The target is a bacterial DUF2795 domain-containing protein.

Target sequence: MTRGLGGNSPANVQKYLSGVGYPADKQDLIEAARRNDAPDEVMQTIRKLPEDHYGGPQDVMKGYGEIE

Starting antibody Fv, numbered sequentially along each chain: VH: EVQLLESGGGLVQPGGSLRLSCAASGFTFSSHEMSWVRQAPGKGLEWVSSIYSSLGNTYYADSVKGRFTISRDNSKNTLYLQMNSLRAEDTAVYYCARFPKLSSDSPDGRGVWGQGTTVTVSS VL: QAVLTQPASLSASPGASASLTCTLRSGFSERINTVYWYQQKPGSPPQYLLRYNSDSNKQQGSGVPSRFSGSKDASANAGILLISGLQSEDEADYYCMIRLGMGWVFGGGTKLTVL

Predicted complex (target, then binder):
Amino acid sequence: MTRGLGGNSPANVQKYLSGVGYPADKQDLIEAARRNDAPDEVMQTIRKLPEDHYGGPQDVMKGYGEIE
Amino acid sequence: EVQLLESGGGLVQPGGSLRLSCAASGFTFSSHEMSWVRQAPGKGLEWVSSIYSSLGNTYYADSVKGRFTISRDNSKNTLYLQMNSLRAEDTAVYYCARFPKLSSDSPDGRGVWGQGTTVTVSS
Amino acid sequence: QAVLTQPASLSASPGASASLTCTLRSGFSERINTVYWYQQKPGSPPQYLLRYNSDSNKQQGSGVPSRFSGSKDASANAGILLISGLQSEDEADYYCMIRLGMGWVFGGGTKLTVL
Repeated sequence: MTRGLGGNSPANVQKYLSGVGYPADKQDLIEAARRNDAPDEVMQTIRKLPEDHYGGPQDVMKGYGEIE
Repeated sequence: EVQLLESGGGLVQPGGSLRLSCAASGFTFSSHEMSWVRQAPGKGLEWVSSIYSSLGNTYYADSVKGRFTISRDNSKNTLYLQMNSLRAEDTAVYYCARFPKLSSDSPDGRGVWGQGTTVTVSS
Repeated sequence: QAVLTQPASLSASPGASASLTCTLRSGFSERINTVYWYQQKPGSPPQYLLRYNSDSNKQQGSGVPSRFSGSKDASANAGILLISGLQSEDEADYYCMIRLGMGWVFGGGTKLTVL
């Protein structure tokens, strides 16, 4: 199905955030991922992002790097 | 016993500089976006600046952009505001604030304010 | 031309309810999202009361009585702070706050008088 399920790659997480409007808060990211049928592992990754507010996809990618 | 304690306020002449500090305790400081909010005498609250918890992004109100610099030292649990080119309209009480988290269900996700430090810009 | 408009003052009797509005100015494409509410008494810093986005996404501040609650009026693009069972200690200034872009915006505040 999807490759690299251990912590999910930034590219994998971003595909489940399709259609999110930036700037976005973390709850907006969570709801967008739900609408895109994100698996539980992706949902947990999004919940662990360090900031509550994101100006764009690049900030999400930076936040993903802090989880590692 | 979450606490935010501001210091560094004082009387300064127009064009001068001042550095504010905010000592944080009782919570995991490195996990929170931190903000400065000011209130001019007899006026409402005005957001000044915010800094991300660990990503380092900084944001400023237009009224202070280019003159003020927010920073933090997570190893010292301290937030800073460097204020340059001060003007009379910068006269206010400056509050250190932790704004509430959106997805937290813990006490650590609630908003907290310091007591404020007064900056007076006057000839 | 305030970005967030609050009525400057409001009066209500002890035991009654007060409904404090916080309206995002027309001309913004953004919908009002999470609304944060703060109480400030004279000589004191603001105190966090609550935040509200929806009934499933809200938070009461520490020690804030349940007679304080939030709601939204989507058609008016406004947040609402409801204070029921008003008590004399509820007399204070009330500020709303939202995230707008990557910054924060406060309303101008409402002075609530309980008489």

All structures, and the effect of every replacement, are computational predictions rather than measurements.

## Variant 1: heavy position 54

Heavy Ser54→Arg, in CDR-H2, outperforms the starting design in silico and becomes the current lead. Serine offers only a backbone hydrogen bond to target Glu51. Arginine keeps that bond, rests against target Glu66 and forms a salt bridge with Glu68. Its long, positive side chain probably helps by reaching acidic residues that serine cannot.

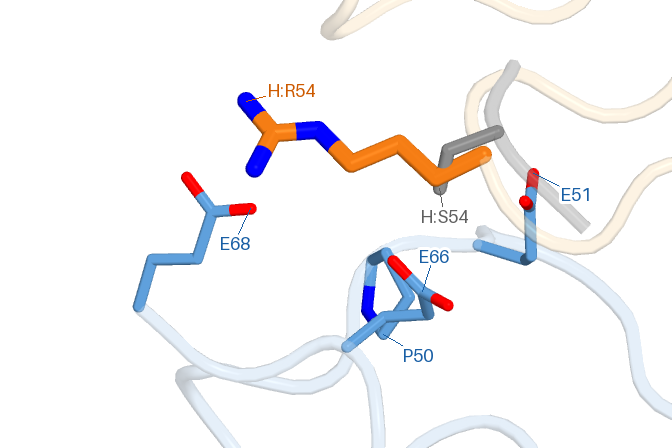
Heavy Ser54→Arg beside target Glu51, Glu66 and Glu68, with the old side chain gray, the new one orange and target residues blue. Each close-up shows one of several predicted models, with close polar atoms joined by dashes; the discussion ignores those that don't recur across predictions.

## Variant 2: heavy positions 52 and 55

Together, heavy Tyr52→Arg and Leu55→Met in CDR-H2 perform about as well as the current lead, which is retained. Arg52 preserves tyrosine's contacts with target Glu51 and the His53 backbone and adds a salt bridge to Asp59. Met55, however, lacks leucine's contact with target Glu66, and heavy Asn57 loses its hydrogen bonds to target Asp59 and Lys62. The gains and losses may cancel.

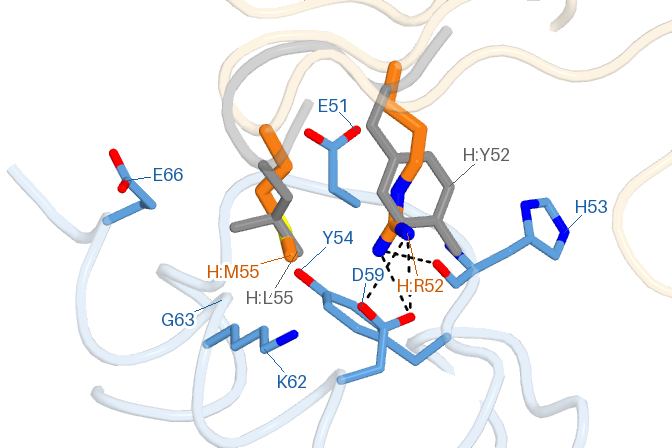
Heavy Tyr52→Arg and Leu55→Met with target Glu51, His53, Asp59, Lys62 and Glu66.

## Variant 3: heavy position 55

Heavy Leu55→Glu underperforms the current lead by a wide margin. Leucine lies against target Pro50, Glu51, Lys62, Gly63 and Glu66, whereas the variant yields no reliable model of the complex. A carboxylate here would plausibly be repelled by the two target glutamates while also giving up nonpolar contact.

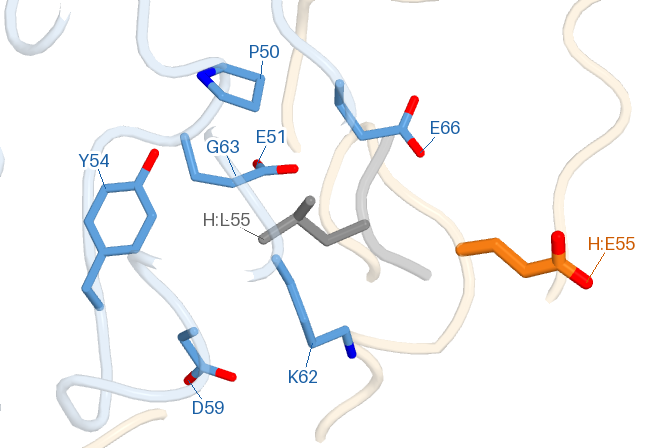
Heavy Leu55→Glu, laid onto the earlier design's pose, near target Glu51, Lys62 and Glu66.

## Variant 4: heavy position 53

With heavy Ser53→His in CDR-H2, the design falls far below the current lead. Serine hydrogen-bonds to target Glu51 through both backbone and side chain. The variant cannot be placed confidently, but an imidazole ring may be too bulky to reproduce the small hydroxyl's close approach.

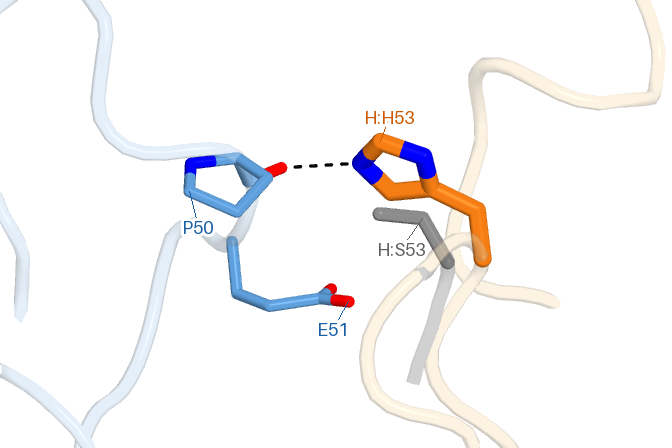
Heavy Ser53→His beside target Pro50 and Glu51.

## Variant 5: heavy positions 53 and 57

The CDR-H2 pair heavy Ser53→Leu and Asn57→Arg greatly underperforms in silico. In the current lead, Ser53 hydrogen-bonds to target Glu51, and Asn57 to target Asp59 and Lys62; the variant's contacts are uncertain. Leucine has no hydroxyl to offer, and arginine could bring positive charge close to the lysine, so either replacement might be responsible.

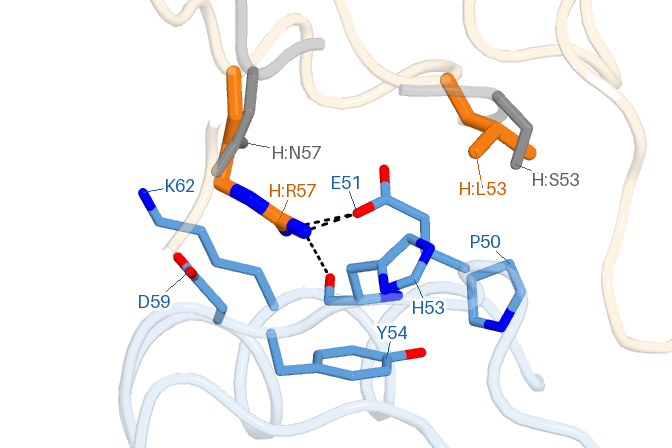
Heavy Ser53→Leu and Asn57→Arg with target Glu51, Asp59 and Lys62.

## Variant 6: light position 102

Light Met102→His, in CDR-L3, leaves the design well behind the current lead. Methionine lies along target Pro23, His53, Tyr54 and Gly55, and no dependable arrangement emerges with histidine. A flexible, nonpolar chain probably follows this loop surface better than a rigid, more polar ring.

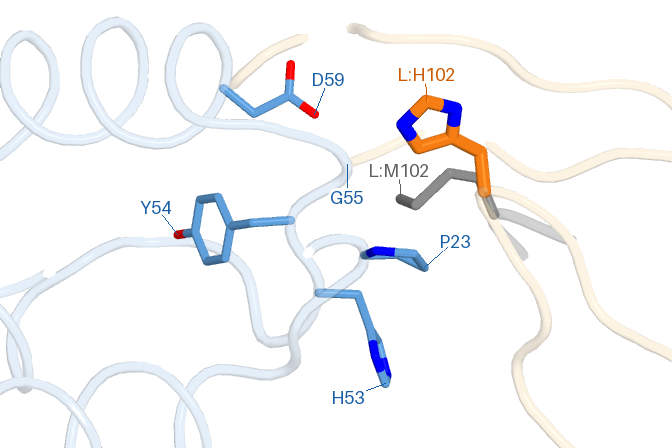
Light Met102→His with target Pro23, His53, Tyr54 and Gly55.

## Variant 7: heavy position 52

Heavy Tyr52→Thr outperforms the current lead in silico and is carried forward alongside heavy Arg54. Threonine still touches target Glu51 but gives up the hydrogen bond to the target His53 backbone. Nearby, heavy Leu55 exchanges contact with target Gly63 for Asp59. These contacts do not clearly explain the gain, although a smaller residue may let the loop settle more comfortably.

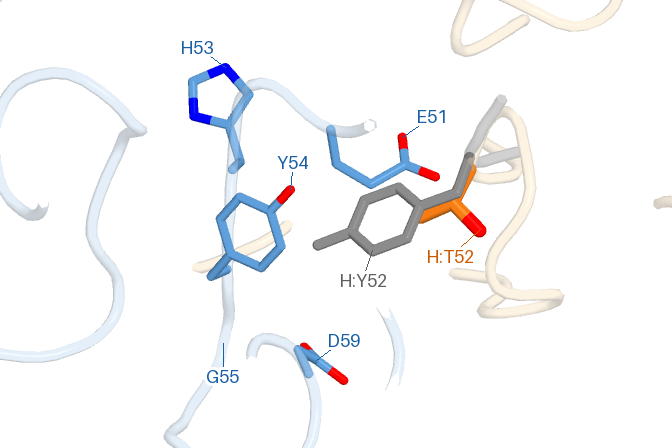
Heavy Tyr52→Thr near target Glu51, His53 and Asp59.

## Variant 8: heavy positions 53 and 102

Combining heavy Ser53→Gly with heavy Leu102→Phe, in CDR-H3, produces a large drop from the current lead. Glycine removes the hydroxyl that bonds to target Glu51, while phenylalanine adds bulk where leucine meets target Asp25 and His53. The complex is too uncertain to interpret, and the two effects cannot be separated.

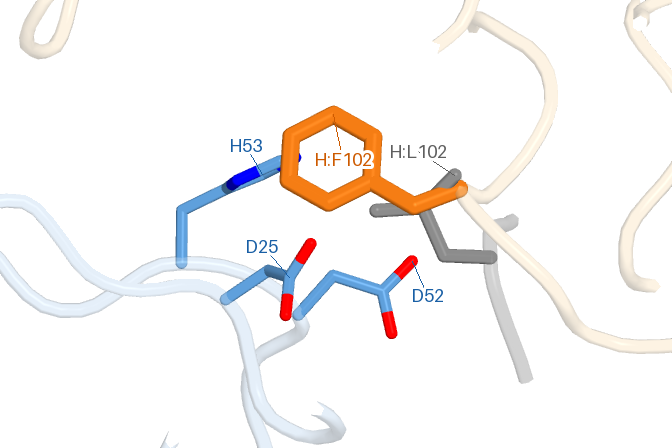
Heavy Leu102→Phe, laid onto the earlier design's pose, with target Asp25, Asp52 and His53.

## Variant 9: heavy positions 55 and 102

Combining heavy Leu55→Ile with heavy Leu102→Ser outperforms the current lead, and both replacements are kept. Isoleucine makes the same contacts as leucine, with target Glu51, Asp59 and Lys62. Serine loses contact with target His53, but retains the backbone bond to Asp52 and adds hydrogen bonds to Asp25 and Asp52. Heavy Ser103 now touches target Gln27, and light Arg99 gains a hydrogen bond to target His53. A hydroxyl between two carboxylates is a plausible explanation, though neither replacement is tested alone.

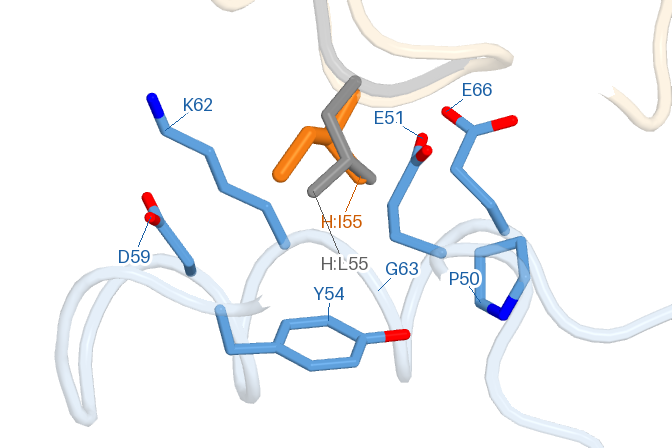
Heavy Leu55→Ile with target Glu51, Asp59 and Lys62.

## Variant 10: heavy position 102 and light position 57

Heavy Ser102→Ile with light Asn57→Arg, in CDR-L2, underperforms severely in silico. The light-chain asparagine only grazes target Gln27, whereas arginine rests against it and forms salt bridges with target Asp25, Asp28 and Glu31. Isoleucine forfeits serine's side-chain bonds to target Asp25 and Asp52, although heavy Ser103 picks up one to the latter. Heavy Asn57 also loses its bond to target Lys62. The lost hydrogen bonds may matter more than the added charge pairs, but the arginine could itself be unfavorable.

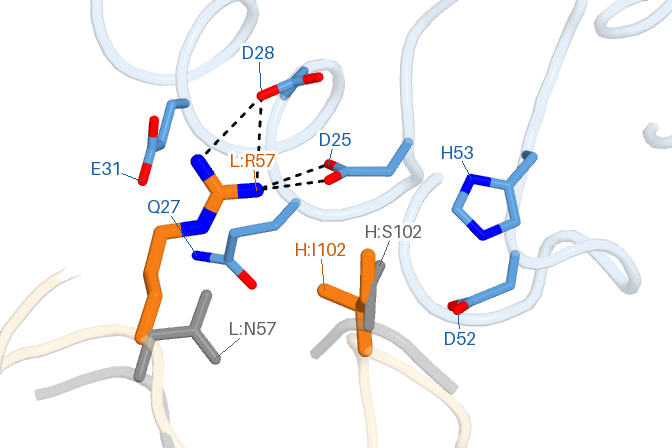
Heavy Ser102→Ile and light Asn57→Arg with target Asp25, Gln27, Asp28, Glu31 and Asp52.

## Variant 11: light positions 99 and 104

In CDR-L3, light Arg99→Glu and Trp104→Ile together fare far worse than the current lead. Both original residues press against target His53, and arginine also hydrogen-bonds to it. No trustworthy placement is found for the variant, which may suffer from losing the broad aromatic ring, from presenting negative charge to an acidic target, or from both.

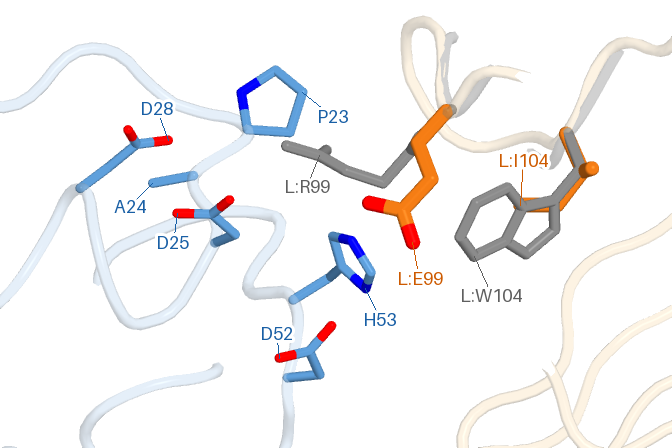
Light Arg99→Glu and Trp104→Ile, laid onto the earlier design's pose, near target Asp25, Asp52 and His53.

## Variant 12: heavy position 52 and light position 101

A design carrying heavy Thr52→Gly and light Gly101→Trp, in CDR-L3, substantially underperforms the current lead. Threonine contacts target Glu51 and the light-chain glycine just brushes target Pro23; where their replacements sit is unresolved. Glycine might loosen CDR-H2, while tryptophan might crowd the target or distort CDR-L3.

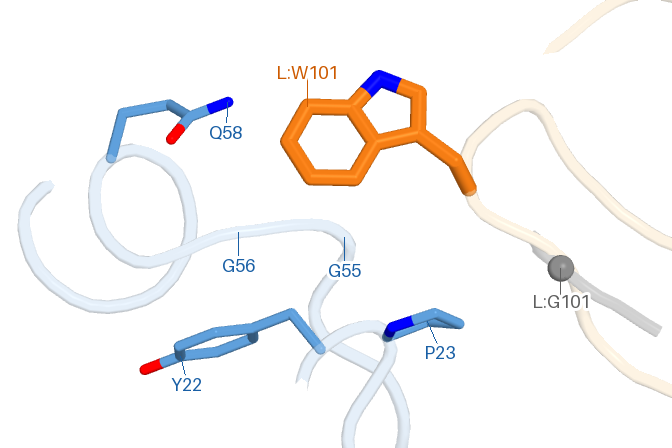
Light Gly101→Trp near target Tyr22, Pro23 and Gly55.

## Variant 13: heavy position 55 and light position 101

Heavy Ile55→Leu with light Gly101→Arg falls far short of the current lead. The model cannot establish whether the contacts of heavy position 55 with target Glu51, Asp59 and Lys62 survive. Because earlier leads accommodate leucine, suspicion falls on the arginine, which replaces a glycine close to target Pro23, but its effect is not isolated.

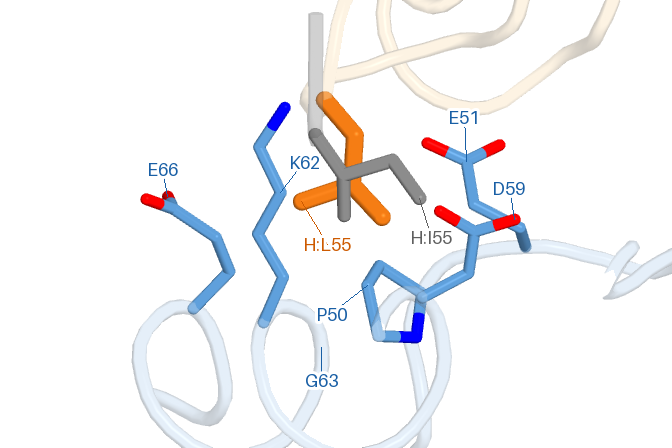
Heavy Ile55→Leu with target Glu51, Asp59 and Lys62.

## Variant 14: heavy position 55 and light position 99

Pairing heavy Ile55→Arg with light Arg99→Ile underperforms sharply in silico, and no convincing complex is predicted. The first replacement puts positive charge where isoleucine meets target Lys62, and the second removes the group that hydrogen-bonds to target His53. Either could account for the decline.

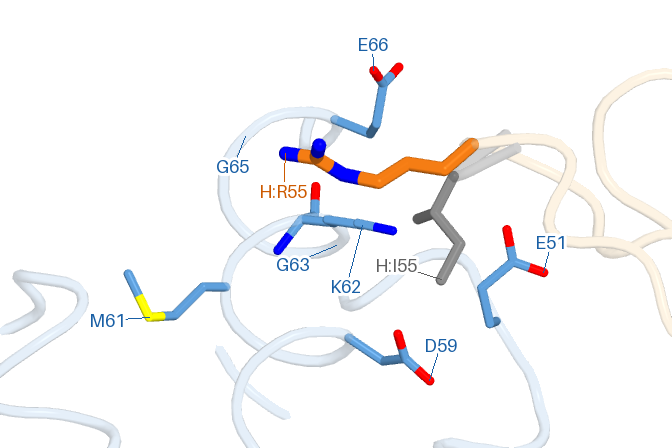
Heavy Ile55→Arg, laid onto the earlier design's pose, near target Glu51, Asp59 and Lys62.

## Variant 15: heavy position 52

Heavy Thr52→Ser roughly matches the current lead, so threonine stays. Without the methyl group, contact with target Glu51 becomes marginal. The similar outcome suggests that close packing at this position contributes little and that either small hydroxyl residue serves.

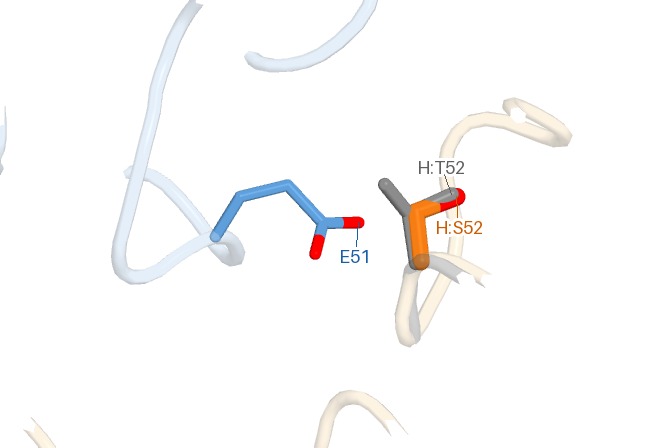
Heavy Thr52→Ser beside target Glu51.

## Variant 16: light position 53

Light Asn53→Lys, in CDR-L2, comes out about level with the current lead and is not carried forward. Asparagine has no consistent target contact, whereas lysine forms salt bridges with target Asp25 and Asp28, and heavy Ser103 gains hydrogen bonds to target Asp52. The added contacts bring no evident benefit, perhaps because removing water from charged groups offsets their attraction.

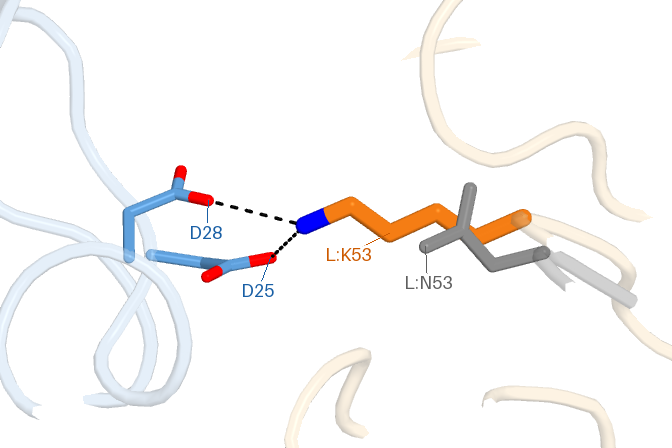
Light Asn53→Lys with target Asp25 and Asp28.

## What the predictions favor

The best design is variant 9, which carries heavy Tyr52→Thr, Ser54→Arg, Leu55→Ile and Leu102→Ser. It far outperforms the starting design in silico, and its interface is predicted with moderate confidence.

Final sequence: VH: EVQLLESGGGLVQPGGSLRLSCAASGFTFSSHEMSWVRQAPGKGLEWVSSITSRIGNTYYADSVKGRFTISRDNSKNTLYLQMNSLRAEDTAVYYCARFPKSSSDSPDGRGVWGQGTTVTVSS VL: QAVLTQPASLSASPGASASLTCTLRSGFSERINTVYWYQQKPGSPPQYLLRYNSDSNKQQGSGVPSRFSGSKDASANAGILLISGLQSEDEADYYCMIRLGMGWVFGGGTKLTVL

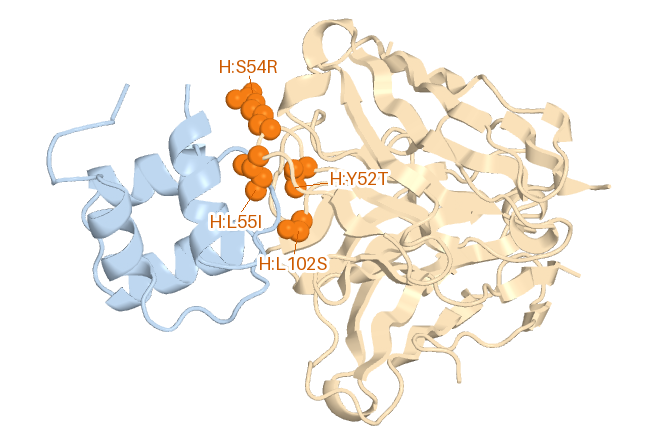
The final complex, with the target pale blue, the binder pale orange and side chains that differ from the start as orange spheres.

The predictions favor a CDR-H2 built around target Glu51, with threonine or serine at heavy position 52, serine at 53, arginine at 54 and a nonpolar side chain at 55. The arginine reaches target Glu66 and Glu68, while heavy Asn57 links target Asp59 and Lys62. In CDR-H3, heavy Lys101 rests on target Asp52, and a small hydrogen-bond donor at heavy position 102 appears to suit target Asp25 and Asp52, although that evidence comes from paired replacements. Light Arg99, Met102 and Trp104 surround target His53 with a donor, a flexible nonpolar chain and an aromatic ring.

The clearest replacements to avoid are glutamate at heavy position 55 and histidine at heavy 53 or light 102. Paired variants also caution against other changes to heavy Ser53, bulk at light Gly101 and loss of light Arg99. Although the site is acidic, extra salt bridges do not reliably improve predicted binding: among these variants, added positive charge brings a clear gain only at heavy position 54.